The target is angiogenin from the chicken, Gallus gallus, a member of the ribonuclease A family.

Target sequence: YGVPTYQDFLRTHVDFPKTSFPNIAAYCNVMMVRRGINVHGRCKSLNTFVHTDPRNLNTLCINQPNRALRTTQQQLPVTDCKLIRSHPTCSYTGNQFNHRVRVGCWGGLPVHLDGTFP

The starting design is a 67-residue minibinder with two helices: QSLKETKELFRDFKKYYRKEFRETRKKFPGTKEGKEELKELRKEFKSNLKWFRKQIKKLEKKEAKAQ

The site on angiogenin includes a loop from Thr19 to Asn23, a helical face bearing Ala26, Asn29, Val30 and Arg34, and a loop from His87 to Cys90, flanked by the strand residues Arg85 and Ser91.

All structures and binding outcomes here come from computation, not measurement. Each mutant makes replacements in the baseline, the best binder so far, and is compared with it.

## Mutant 1: Tyr16Leu

What happens when leucine replaces a tyrosine in the binder's first helix?

Result: Predicted affinity falls. Tyr16 rests against the target's Asn29 and hydrogen-bonds to its Cys90 backbone. Leucine touches target Asn29 and Val30 but has no hydroxyl for that bond. Binder Glu20 also loses its salt bridge to target Arg85 and hydrogen bond to Thr89, so the cost may be spread across several polar contacts.

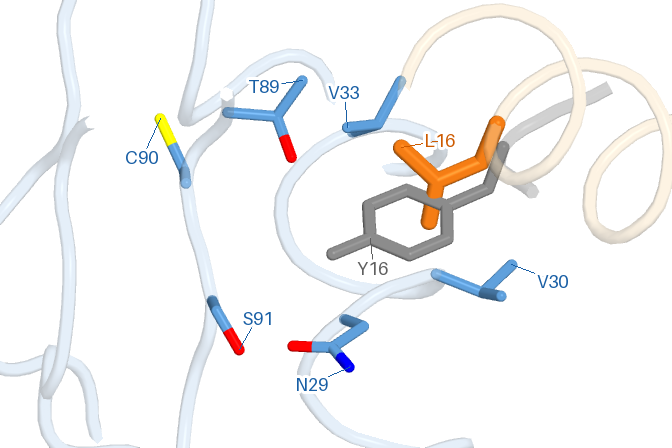
Tyr16Leu near target Asn29, Val30 and Cys90, with the old side chain gray, the new one orange and target residues blue. These views use one predicted model apiece and draw its polar contacts as dashes; a bond that most other predictions lack is treated as absent in the text.

## Mutant 2: Leu59Gln

Does a polar glutamine at this second-helix position matter?

Result: Predicted affinity is about the same. Neither side chain keeps steady contact with the target, which probably explains the tolerance. The starting design remains the baseline.

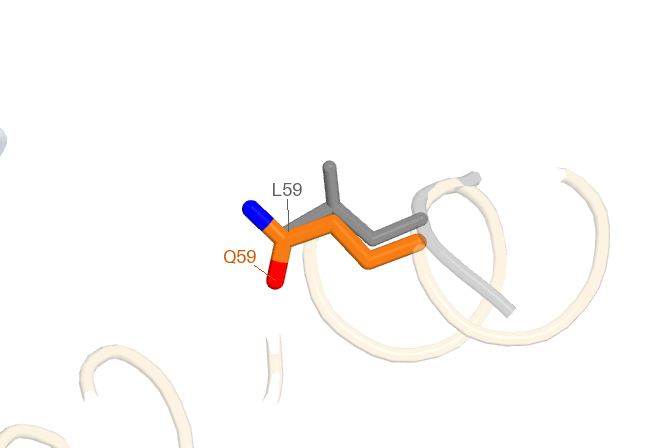
Leu59Gln, with no target residue near enough to draw.

## Mutant 3: Asp12Trp

How does a large aromatic ring compare with a small acid in the first helix?

Result: The calculation slightly disfavors it. Asp12 forms a salt bridge with target Arg34, whereas tryptophan lies against target Val33 and Arg34. The added packing seems not quite to repay the loss of that charge pair and of binder Glu20's bonds to target Arg85 and Thr89.

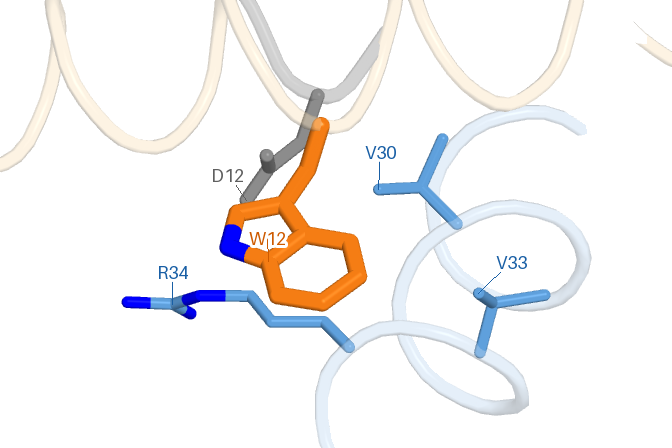
Asp12Trp beside target Val30, Val33 and Arg34.

## Mutant 4: Glu23Leu + Thr24Arg + Asn48Tyr

What follows from two replacements in the first helix and one in the second?

Result: The combination is disfavored by the calculation. Leu23 keeps contact with target Pro88 but not Thr89. Tyr48 preserves a hydrogen bond to target Asn23 and extends its packing to Ala26. Arg24 touches target Pro88 but brings positive charge near Arg85, which loses its salbridge partner, binder Glu20. Repulsion is plausible, though no single replacement can be blamed.

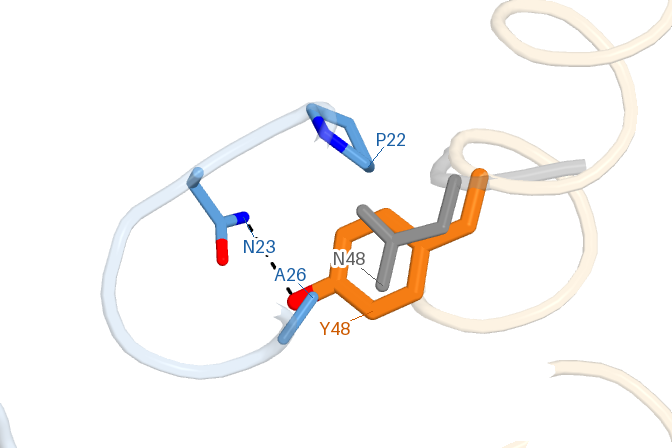
Asn48Tyr beside target Pro22, Asn23 and Ala26.

## Mutant 5: Gln1His + Leu9Gln + Glu23Val

What if the binder's first residue changes along with two in the first helix?

Result: Predicted affinity falls sharply, and the binder can no longer be placed reliably. In the baseline, Gln1 hydrogen-bonds to the target's Ser20 backbone, Leu9 nestles among its Thr19, Phe21 and Arg34, and Glu23 meets its Pro88 and Thr89. Making Leu9 polar could spoil a hydrophobic contact, but its effect is not isolated.

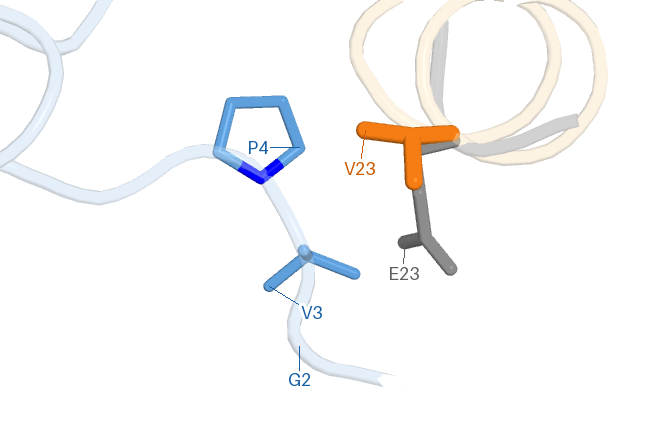
Glu23Val with target Gly2, Val3 and Pro4, the earlier binder superimposed on the mutant's pose.

## Mutant 6: Phe13Leu

How does trading a ring for a branched side chain in the first helix turn out?

Result: Predicted affinity rises greatly, and this mutant becomes the baseline. Phe13 only grazes target Val30, while leucine settles against it. The more flexible side chain may fit this small hydrophobic surface better, although one contact hardly explains so large a gain.

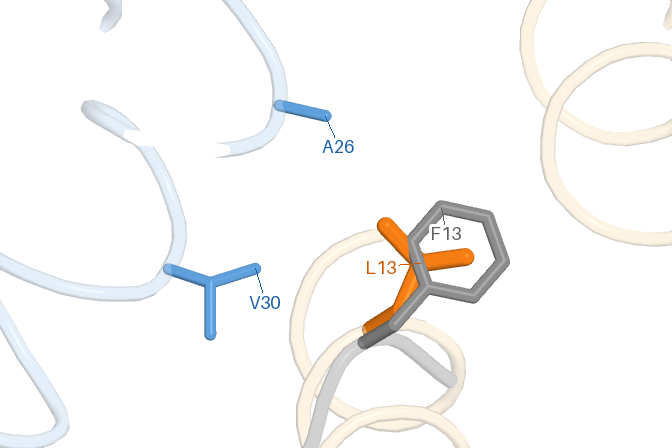
Phe13Leu beside target Ala26 and Val30.

## Mutant 7: Gln1Asn

Does shortening the binder's first side chain by one carbon make a difference?

Result: The calculation disfavors the shorter amide. Both residues touch target Ser20 and hydrogen-bond to its backbone, so the contacts leave this unexplained.

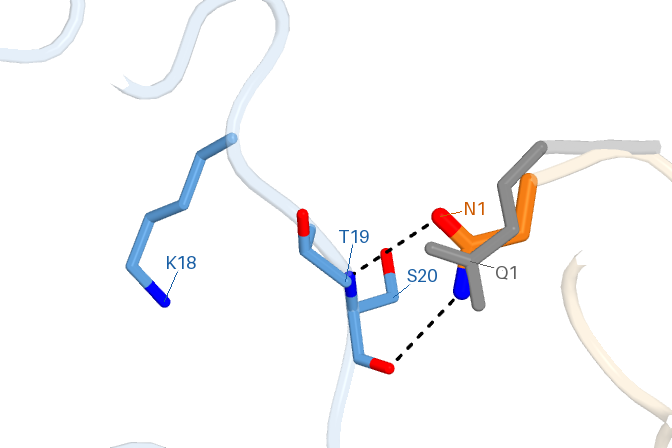
Gln1Asn near target Lys18, Thr19 and Ser20.

## Mutant 8: Tyr16Leu

How does this replacement fare with Leu13 in the binder?

Result: This time predicted affinity holds roughly level, and Tyr16 stays. Leucine again touches target Asn29 and Val30. In this baseline, however, Tyr16 hydrogen-bonds to target Asn29 instead of Cys90, and binder Glu20 already lacks its salt bridge. There may be less to lose, a reminder that a replacement's effect depends on its background.

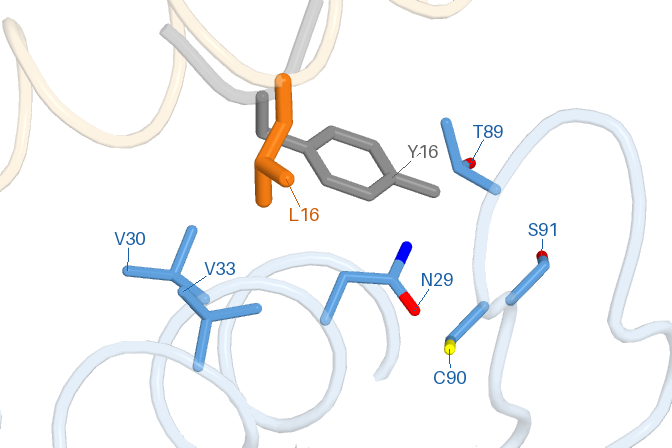
Tyr16Leu among target Asn29, Val30, Thr89 and Cys90.

## Mutant 9: Glu8Trp

What does tryptophan do in place of a glutamate early in the first helix?

Result: It lowers predicted affinity. Glu8 forms a salt bridge with target Arg34, which tryptophan scarcely reaches. The binder apparently gives up a charge pair for little packing in return.

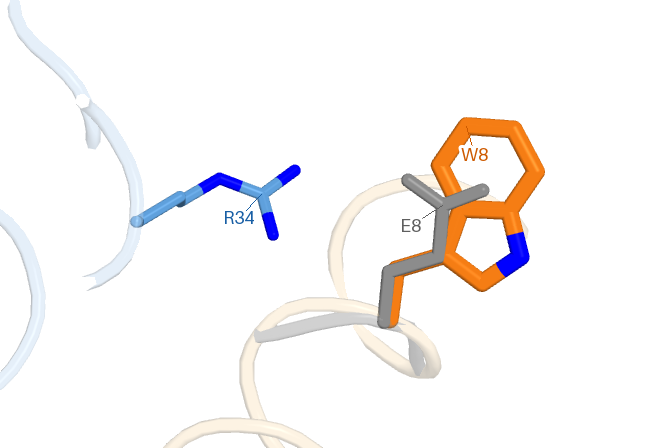
Glu8Trp beside target Arg34.

## Mutant 10: Glu23Ala

What happens when this first-helix side chain is trimmed to a methyl group?

Result: The calculation shows no clear preference, so Glu23 stays. Alanine still touches target Pro88, though not Thr89, suggesting that the acid group contributes little.

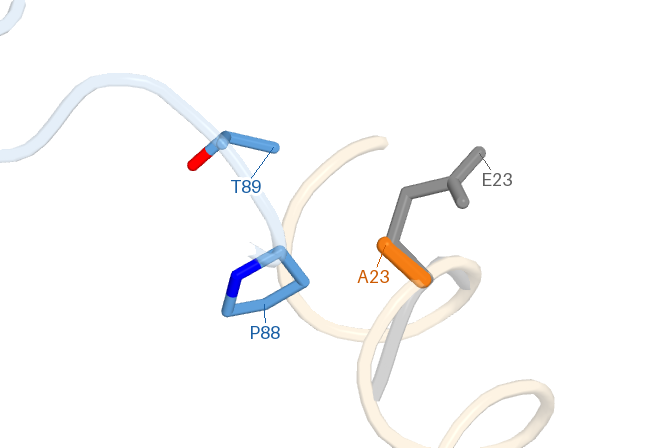
Glu23Ala beside target Pro88 and Thr89.

## Mutant 11: Glu20Gln

How does a neutral amide compare with an acid of similar size in the first helix?

Result: Glutamine is favored by the calculation and joins Leu13 in the baseline. It keeps the hydrogen bond to target Thr89, though it no longer packs against that residue. Since Glu20 has no salt bridge in the preceding baseline, a neutral group may make the bond at a lower cost of shedding water.

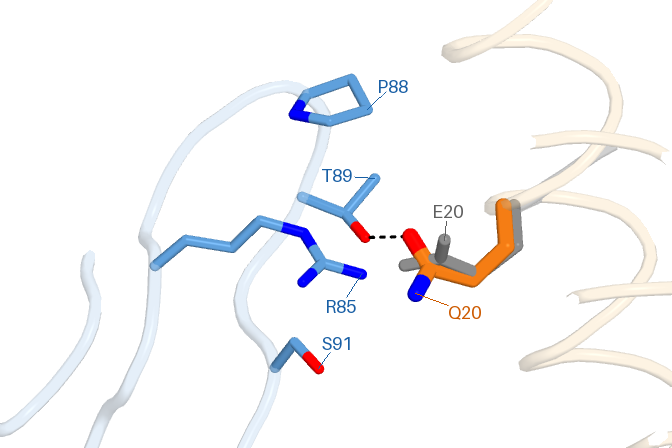
Glu20Gln among target Arg85, Pro88, Thr89 and Ser91.

## Mutant 12: Tyr16Val

What does valine make of binder position 16?

Result: Predicted affinity drops. Valine touches target Val30 but loses both the packing and the hydrogen bond with Asn29, while binder Gln20 switches its bond from target Thr89 to Ser91. Valine is probably too short to reach as leucine does, and it also suits helices less well.

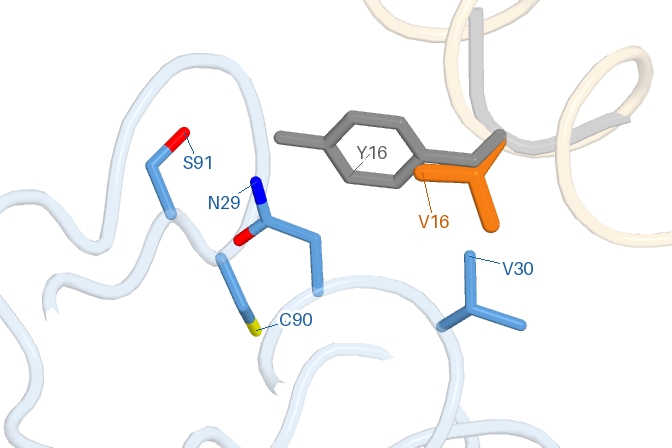
Tyr16Val near target Asn29, Val30, Cys90 and Ser91.

## Mutant 13: Leu9Ile + Tyr16Phe + Lys65Ala

What comes of two first-helix replacements plus an alanine near the binder's end?

Result: Predicted affinity is essentially unchanged, and the baseline stands. Ile9 touches the same target residues as leucine: Thr19, Phe21 and Arg34. Phe16 stays against target Asn29 without the hydrogen bond, and binder position 65 has no lasting contact either way. The tyrosine hydroxyl appears dispensable in this combination.

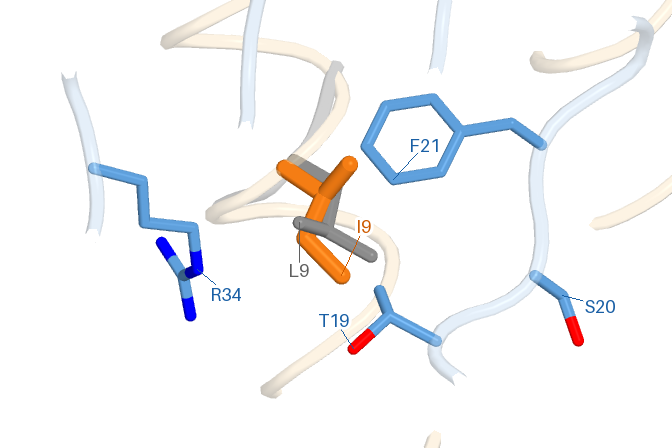
Leu9Ile among target Thr19, Ser20, Phe21 and Arg34.

## Mutant 14: Gln1Ser + Gln20Asp + Asn48Ile

What if three binder amides give way to a hydroxyl, an acid and a hydrocarbon?

Result: The calculation strongly disfavors this mutant and finds no dependable bound arrangement. In the baseline, these amides hydrogen-bond to the target's Ser20 backbone, Thr89 and Asn23, respectively. Disturbing bonds to both target loops may be too much, but the individual effects cannot be separated.

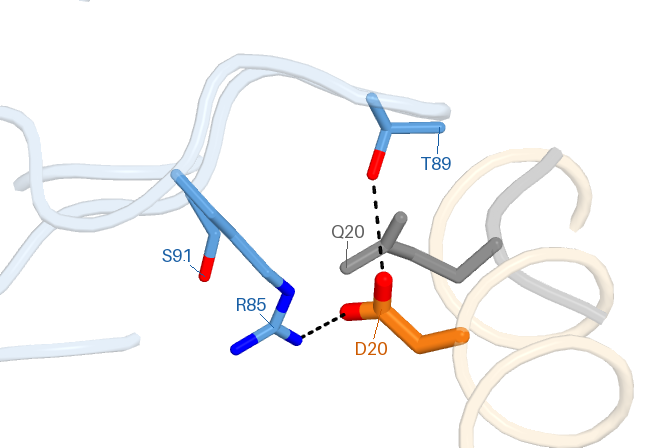
Gln20Asp with target Arg85, Thr89 and Ser91.

## Mutant 15: Lys19Asn + Phe28Leu + Glu37Leu

How does the binder respond to a replacement in each helix and one in the connecting loop?

Result: Predicted affinity rises, and all three enter the baseline. Leu28 meets target His87 and Pro88, where phenylalanine has no steady contact. Leu37 trades a salt bridge with target Arg85 for packing against Pro88, and Asn19 largely gives up lysine's contact with target Thr89. Binder Gln20 also gains a hydrogen bond to the target's Cys90 backbone. Fuller coverage of this loop may explain the gain, with credit belonging to the set.

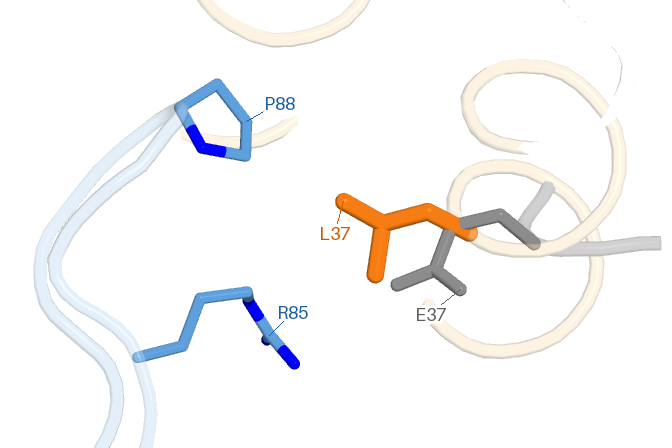
Glu37Leu beside target Arg85 and Pro88.

## What the predictions favor

The best design overall carries Phe13Leu + Lys19Asn + Glu20Gln + Phe28Leu + Glu37Leu, and its predicted affinity is far above the start's.

Final sequence: QSLKETKELFRDLKKYYRNQFRETRKKLPGTKEGKELLKELRKEFKSNLKWFRKQIKKLEKKEAKAQ

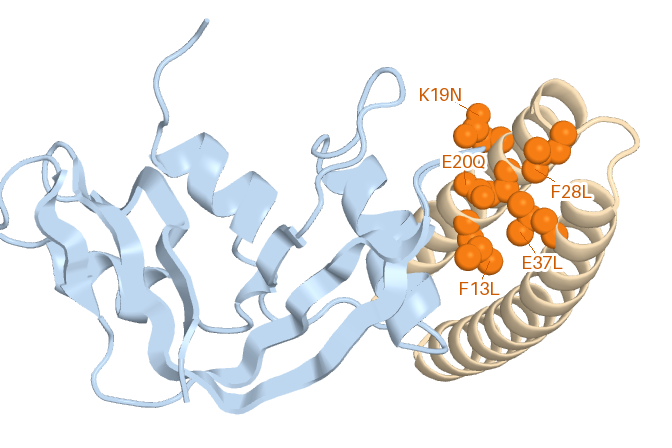
The final complex, with the target pale blue, the binder pale orange and side chains that differ from the start as orange spheres.

Against the target's helix, the predictions favor leucine at binder position 13 for target Val30, and acids at binder positions 8 and 12 for target Arg34. Binder position 16 should reach target Asn29: tyrosine serves, with phenylalanine or leucine tolerated in some backgrounds.

At the target's Thr19 to Asn23 loop, the favored designs keep binder Gln1, an aliphatic residue at position 9 and the hydrogen-bonding Asn48. Binder Trp51 and Phe52 add aromatic packing, though neither is varied. At the target's His87 to Cys90 loop, the predictions favor a neutral binder Gln20 and, as a set with Asn19, leucines at positions 28 and 37.

The calculation argues against tryptophan at binder positions 8 and 12, valine at 16 and asparagine at 1. Less certainly, since the evidence comes from combinations, it also warns against a polar residue at 9, aspartate at 20, replacing Asn48, and positive charge near target Arg85.